Scientist: A glutamine in a loop of our target, an ester cyclase, draws hydrogen bonds from both CDR1 and CDR3 of the starting nanobody.

The target sequence is: MATATEKNAALLRTAYQRLQSGDLDACVELLTENFIANVPGTPDPLHGREIWRLGAQAMLEGFPDLQVDVEDMFSVHDKVAVRVHFRGTHQGTFQGVAATHRPVGFRSIELYRIEGDRIAEEWVAPDLMSLMQQISPPSGP

The starting nanobody is: QLQLVESGGGLVQAGGSMRLSCAASRNNTFIGAGWHRQAPGKQRELVAKIYADSTDYADSVKGRFTISRDNTKNTVYLQMNSLKVEDTAVYYCAARAWFTYQEYWGQGTQVTVSS

Predicted complex (target, then binder):
Amino acid sequence: MATATEKNAALLRTAYQRLQSGDLDACVELLTENFIANVPGTPDPLHGREIWRLGAQAMLEGFPDLQVDVEDMFSVHDKVAVRVHFRGTHQGTFQGVAATHRPVGFRSIELYRIEGDRIAEEWVAPDLMSLMQQISPPSGP
Amino acid sequence: QLQLVESGGGLVQAGGSMRLSCAASRNNTFIGAGWHRQAPGKQRELVAKIYADSTDYADSVKGRFTISRDNTKNTVYLQMNSLKVEDTAVYYCAARAWFTYQEYWGQGTQVTVSS
Repeated sequence: MATATEKNAALLRTAYQRLQSGDLDACVELLTENFIANVPGTPDPLHGREIWRLGAQAMLEGFPDLQVDVEDMFSVHDKVAVRVHFRGTHQGTFQGVAATHRPVGFRSIELYRIEGDRIAEEWVAPDLMSLMQQISPPSGP
Repeated sequence: QLQLVESGGGLVQAGGSMRLSCAASRNNTFIGAGWHRQAPGKQRELVAKIYADSTDYADSVKGRFTISRDNTKNTVYLQMNSLKVEDTAVYYCAARAWFTYQEYWGQGTQVTVSS
């Protein structure tokens, strides 16, 4: 019999699996309608499942072979904390940088709030500085 | 290097309509986009912005201007109706990158509304 915390952790494992498969419609089904995203670089939260879709689309545009390795996960009450390792190949434009075809790897520390059987809110902290450095052109004049 | 390019500006008679377009020089998913304008001797002001399915407008243009986005073409539009001489300005497109939040600006397009 699965406890609430076990069900919440399983929900996040399913979300990462669907993200890795690139099935964004299936990912969005796991989110509440009033989903809230807390992402680095903005003081204000972002609202709506379509905000999540656009962010995932941006990642998969740059890294269509994205691989997701959950390195650590625990759940307490309505929260799930995750340490995750993302890997991929820079095969498309990402954040204005044209494809370099370099392999990349970066980690993220993520916290999720669950409501019922759906993800209601995320706080994500991907190592974007490392990612952008890995796809930067060689130093030039 | 990613650049934003505005098009659709020009001369229009008061009461008329005009549609501005903004496209990126390469395919890139933005978290949001918007239009700003600057009339001679005035500070640049926000006209309209769009984040995902949310829109917001300056009071001076509500009900007359509509911002929209075509995600398949990564293009942002500003439909301007019932134009007034006071709408005369250089209109700038701006967009914000998803993860880095880097802000990109176009060069601007002149809109002139004649009486």

What surrounds that glutamine?

Colleague: Structures and outcomes here are all computed, with each effect judged from a predicted interface and nothing measured in a lab. Numbering runs sequentially along each chain, without an antibody scheme, and the glutamine is Gln95. Beside its loop lies a helical face running from target Glu50 to Glu61, where the binder rests Thr29, Ala52, Trp98 and Phe99. Target Gly41, Thr42 and Leu46 add a further patch of loop surface.

Scientist: The first round is F30Y, in the binder's CDR1. How does it fare?

Colleague: It ranks worse than the start. Phe30 only grazes target Leu54, and with tyrosine the complex cannot be placed reliably. The added hydroxyl may disturb the loop's own packing, but the contacts do not show why.

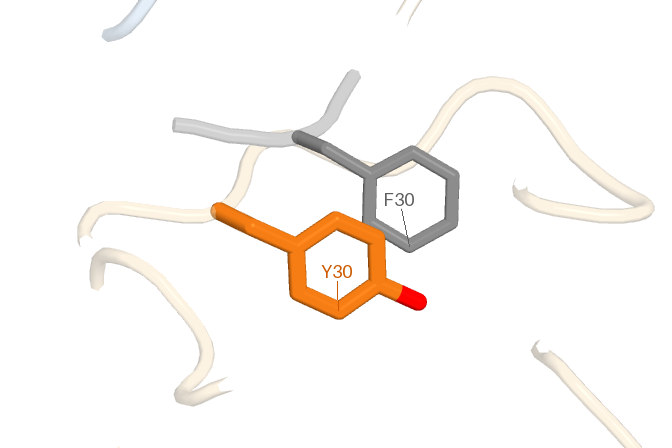
F30Y, with the old side chain gray and the new one orange; target residues, blue in the close-ups, are too distant to be drawn here. Only one of the repeated predictions is pictured each time, with dashes for its possible hydrogen bonds; a bond that most other predictions lack is treated as absent in the text.

Scientist: And F30K, at the same position?

Colleague: The calculation disfavors it too. The light touch on target Leu54 gives way to an uncertain binding mode. Both replacements are more polar than phenylalanine, which suggests a nonpolar side chain suits this position.

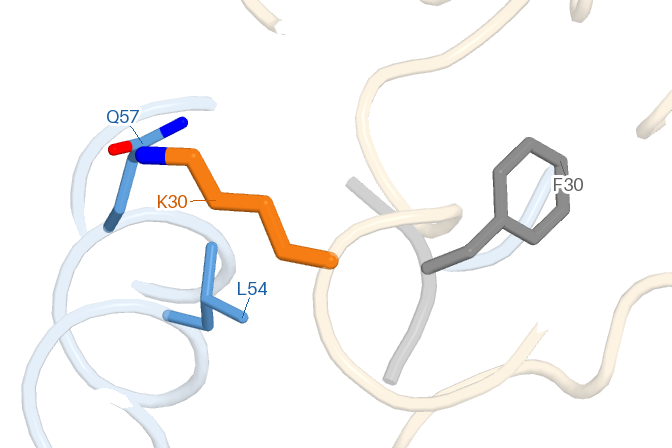
F30K laid onto the earlier design's pose, with target Leu54 and Gln57.

Scientist: What about A52L, in CDR2?

Colleague: It ranks worse, so the start remains the incumbent. The methyl of Ala52 sits against target Glu50 and Ile51, while the leucine variant has no dependable placement. There may be too little room against the helix.

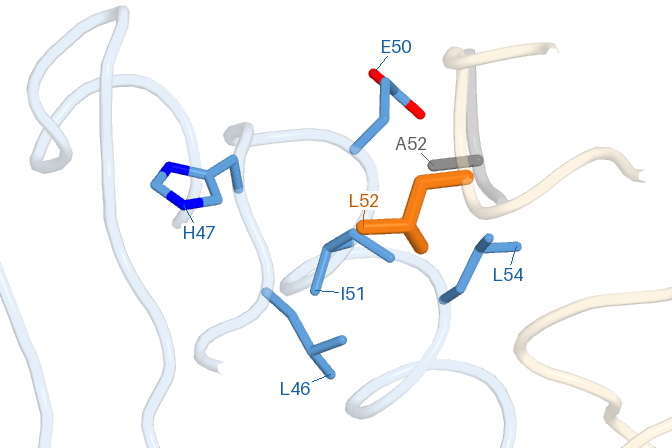
A52L laid onto the earlier design's pose, with target Leu46, His47, Glu50, Ile51 and Leu54.

Scientist: How does Y101Q do, in CDR3?

Colleague: It ranks better and becomes the incumbent. Tyr101 lies against target Gly41 and Thr42, whereas glutamine keeps only Gly41. Binder Asn71 gains contact with target Leu54, and binder Trp98 loses a backbone hydrogen bond to Gln95. A flexible polar side chain may suit this loop better than a bulky ring, though the contacts alone do not explain the gain.

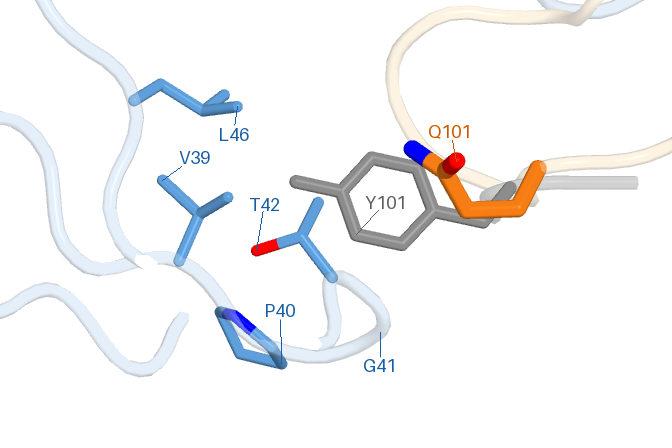
Y101Q, with target Val39, Pro40, Gly41, Thr42 and Leu46.

Scientist: With Gln101 carried forward, what does A52G do?

Colleague: That replacement is disfavored. Alanine packs against target Ile51, which glycine hardly reaches. Binder Asn71 gains a hydrogen bond to target Glu50, while binder Thr100 loses one to Gln95. Removing the methyl probably leaves a gap and loosens CDR2.

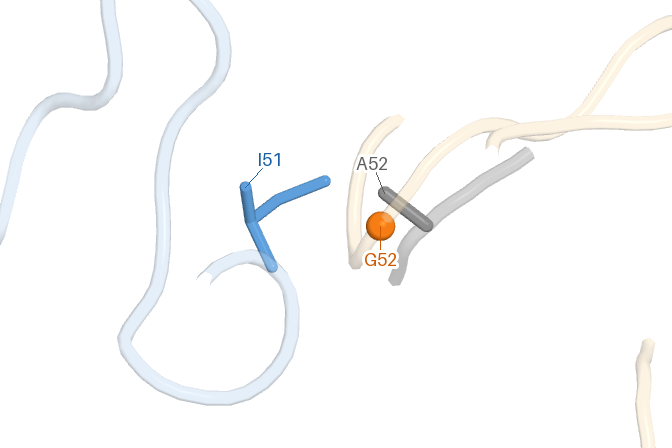
A52G, with target Ile51.

Scientist: What happens with N27Y, in CDR1?

Colleague: It ranks worse than the incumbent. Asn27 just brushes target Glu61 and Thr93, whereas tyrosine leans on Glu61 and hydrogen-bonds to Gln57. Binder Asn71 meanwhile leaves target Leu54. The new contacts look useful, so the cause of the decline is unclear.

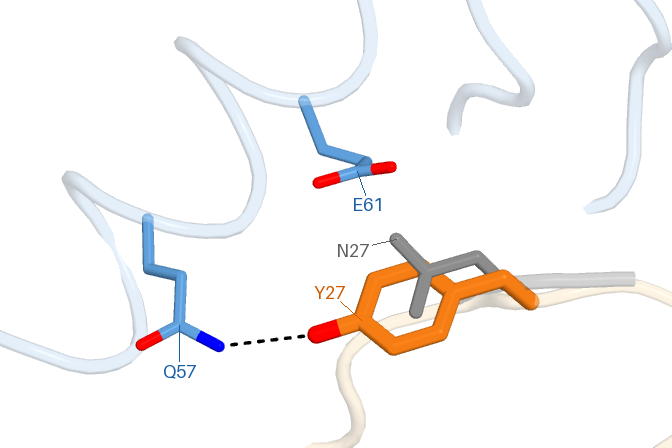
N27Y, with target Gln57 and Glu61.

Scientist: And A97G, in CDR3?

Colleague: The ranking is essentially unchanged, and Ala97 stays. Either residue only skims target Gln95. Binder Asn74 gains hydrogen bonds to target Gln57 and Glu61, while binder Thr100 loses contact with target Met132, changes that may offset each other.

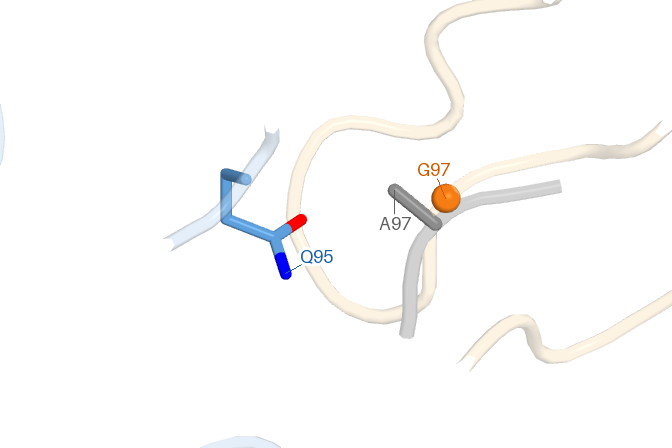
A97G, with target Gln95.

Scientist: How does the neighboring replacement, W98I, compare?

Colleague: It is disfavored by the calculation. Tryptophan spans target Val39, Ile51, Leu54 and Gly55, but isoleucine reaches only the latter two. CDR1's hydrogen bonds to target Gln95 and Gly96 also rearrange, and binder Leu2 loses contact with Gly96. The breadth of the indole seems to matter, beyond its being hydrophobic.

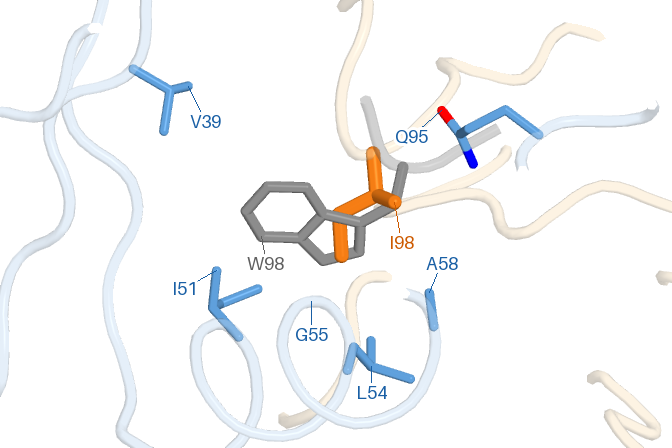
W98I, with target Val39, Ile51, Leu54, Gly55, Ala58 and Gln95.

Scientist: What does F99V do, also in CDR3?

Colleague: It ranks far worse. Phe99 nestles among target Gly55, Ala58, Met59, Phe94, Gln95 and Leu128, and its backbone hydrogen-bonds to Gln95. With valine, no trustworthy arrangement emerges. Such a short side chain probably leaves this largely nonpolar pocket unfilled.

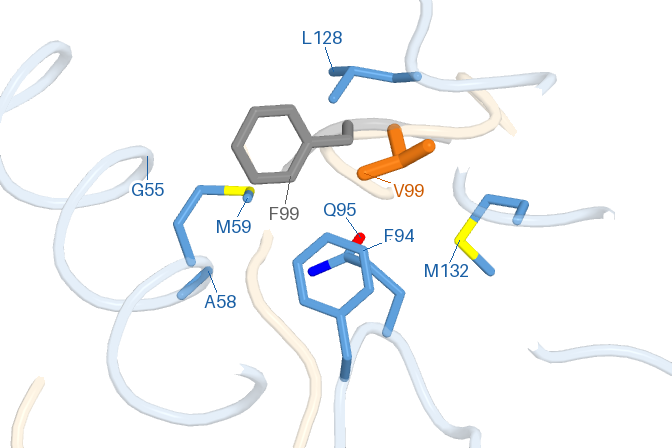
F99V, with target Gly55, Ala58, Met59, Phe94, Gln95, Leu128 and Met132.

Scientist: Back in CDR1, what about T29N?

Colleague: The calculation strongly disfavors it. Thr29 packs against target Leu54 and Ala58 and hydrogen-bonds to Gln57 and Glu61, with its backbone also bonding to Glu61. Asparagine retains just Ala58 and a bond to Glu61, and binder Thr100 loses a bond to Gln95. Threonine's pairing of methyl and hydroxyl appears to match this partly greasy, partly polar face.

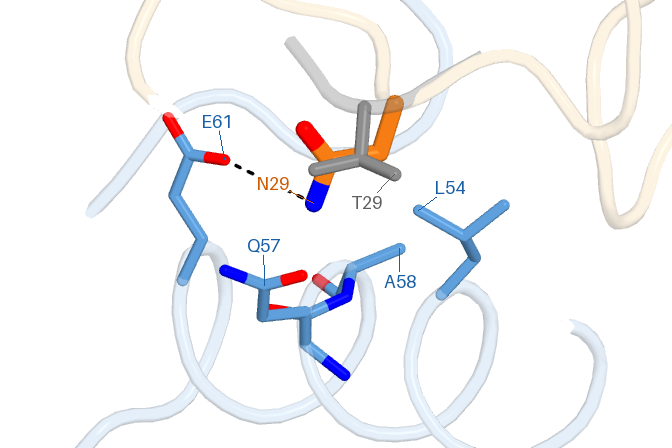
T29N, with target Leu54, Gln57, Ala58 and Glu61.

Scientist: And R26H, in the same loop?

Colleague: It ranks about level, so Arg26 stays. Arginine hydrogen-bonds to target Thr93 and the Gly96 backbone and touches target Ala98, while histidine scarcely meets Thr93. Binder Thr100 also loses a bond to Gln95. New contacts may compensate: binder Asn27, Asp53 and Asn74 reach target Glu61, Ile51 and Gln57, respectively.

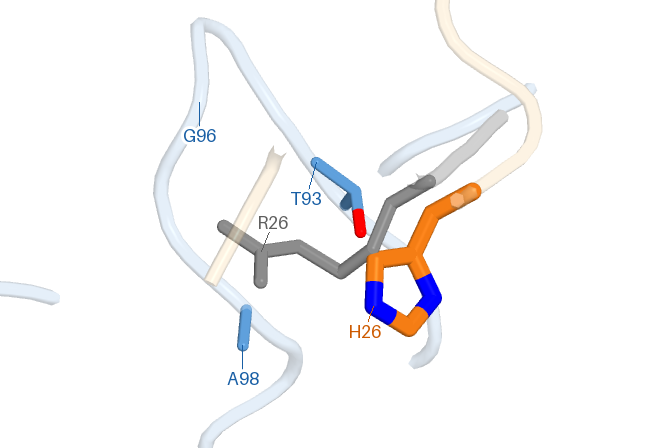
R26H, with target Thr93, Gly96 and Ala98.

Scientist: How does the round with F99I go?

Colleague: That variant ranks far worse. The ring's contacts with target Met59, Phe94 and Leu128 give way to a complex with no reliable geometry. Isoleucine is larger than valine, but presumably still cannot stand in for a flat ring.

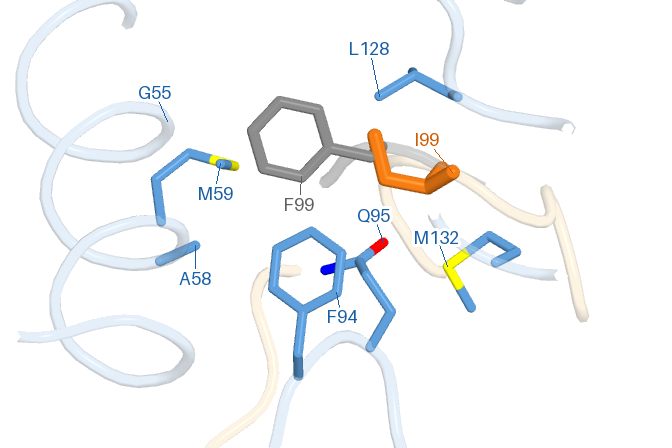
F99I, with target residues including Met59, Phe94, Gln95 and Leu128.

Scientist: What about Y51D, in the binder's CDR2?

Colleague: It is heavily disfavored. Tyr51 rests on target Leu46, and with aspartate the prediction fails to settle on a pose. A charge is probably costly beside that nonpolar side chain, where it would have to shed water.

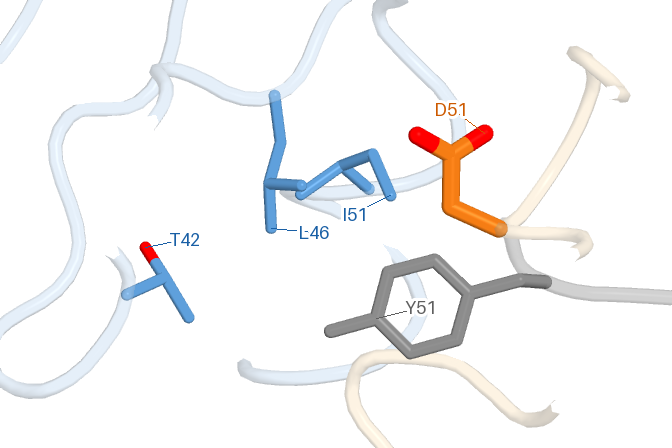
Y51D, with target Thr42, Leu46 and Ile51.

Scientist: And F99M, in CDR3?

Colleague: Far worse is how it ranks. Methionine is long and nonpolar, yet no convincing complex replaces the one in which Phe99 bridges the target's helix and Phe94. Hydrophobic character without the ring's shape seems insufficient.

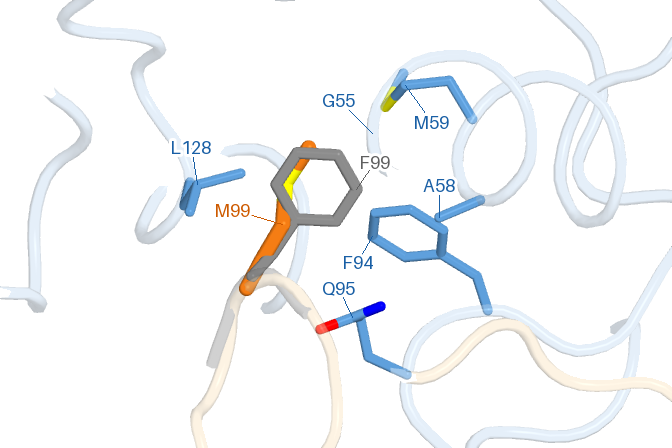
F99M, with target Gly55, Ala58, Met59, Phe94, Gln95 and Leu128.

Scientist: What does Y51I do, in CDR2?

Colleague: The calculation favors it, and it joins Gln101 in the incumbent. Tyrosine's contact with target Leu46 goes, and the new isoleucine only grazes the target's own Ile51. Binder Thr29 gains packing with target Gln57, binder Ala52 with Glu50, and binder Trp98 hydrogen-bonds to the backbone of target Ile51. Binder Asn71 leaves Leu54, and Thr100 loses a bond to Gln95. Given the aspartate result, a smaller side chain that stays nonpolar may let its neighbors seat better.

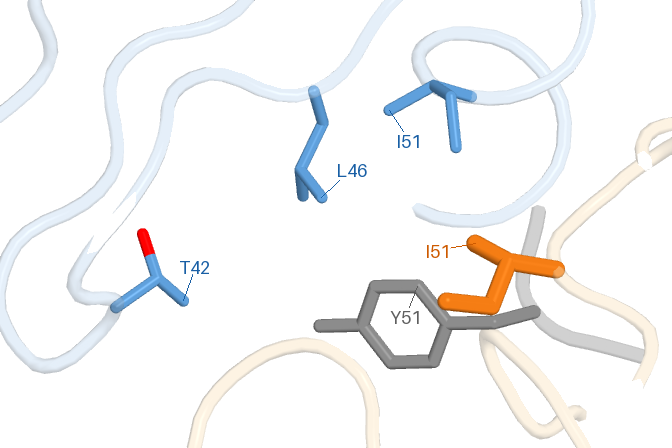
Y51I, with target Thr42, Leu46 and Ile51.

Scientist: On that incumbent, how does F99E fare?

Colleague: It ranks far worse. Phenylalanine's packing around target Met59, Phe94 and Leu128 is replaced by an unresolved binding mode. Glutamate lacks the ring and would likely bury a charge in a greasy pocket.

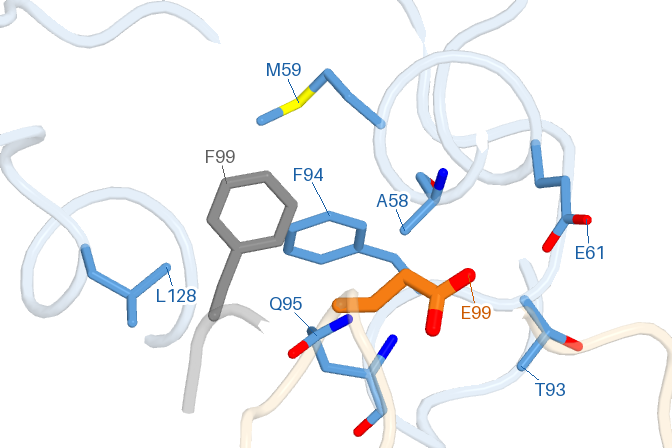
F99E laid onto the earlier design's pose, with target residues including Met59, Glu61, Phe94 and Leu128.

Scientist: And A52V, in CDR2?

Colleague: It is strongly disfavored. The residue's contacts shift from target Glu50 and Ile51 to Ile51 and Leu54. Binder Trp98 gains target Ala58 but loses Val39 and its bond to the Ile51 backbone, and binder Thr29 loses its packing with Gln57. The branched side chain may push the binder out of register. With glycine and leucine also disfavored on earlier incumbents, alanine looks like the best fit.

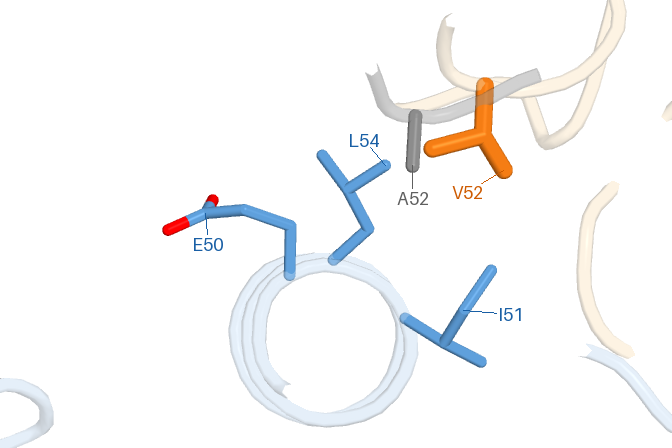
A52V, with target Glu50, Ile51 and Leu54.

Scientist: What about I31L, in CDR1?

Colleague: It ranks better and is carried forward. Both side chains rest against target Leu46, so the contacts do not explain the difference. Moving the branch farther from the backbone may improve the fit.

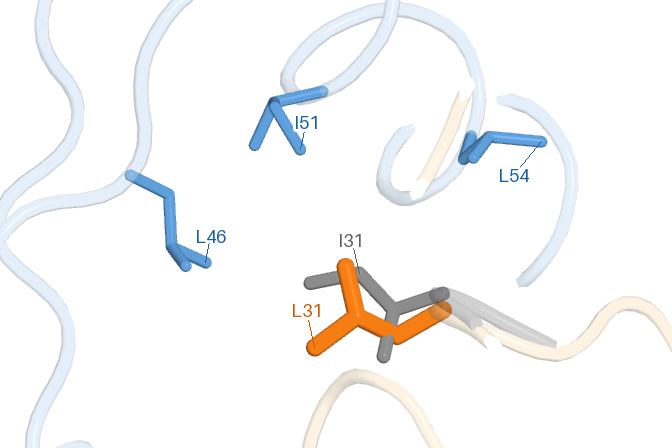
I31L, with target Leu46, Ile51 and Leu54.

Scientist: Which design ranks best overall?

Colleague: The one combining I31L, Y51I and Y101Q. It ranks far better than the start, and its interface is predicted with moderate confidence.

Its sequence is: QLQLVESGGGLVQAGGSMRLSCAASRNNTFLGAGWHRQAPGKQRELVAKIIADSTDYADSVKGRFTISRDNTKNTVYLQMNSLKVEDTAVYYCAARAWFTQQEYWGQGTQVTVSS

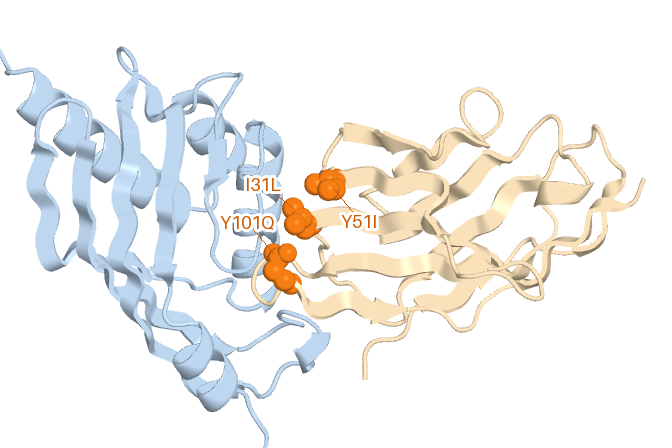
The whole final complex, with the target pale blue, the binder pale orange and the side chains that differ from the start as orange spheres.

Scientist: So what does this target want from a binder?

Colleague: The predictions favor an aromatic core in CDR3. Binder Phe99 fills the pocket lined by target Met59, Phe94 and Leu128, and binder Trp98 covers target Val39, Leu54 and Gly55. Around them, the binder's backbone at 99 and 100 and its Tyr104 hydrogen-bond to target Gln95.

Along the helix, they favor binder Thr29, which both packs and bonds to target Gln57 and Glu61, and alanine at 52, against target Glu50 and Ile51. Among the variants tried, they prefer leucine at binder position 31, isoleucine at 51 and glutamine at 101, with Asn27 and Phe30 retained. Histidine at 26 and glycine at 97 are tolerated.

They disfavor losing the ring at 98 or 99, asparagine at 29, tyrosine at 27, added polarity at 30, an acid at 51, and growing or shrinking the side chain at 52.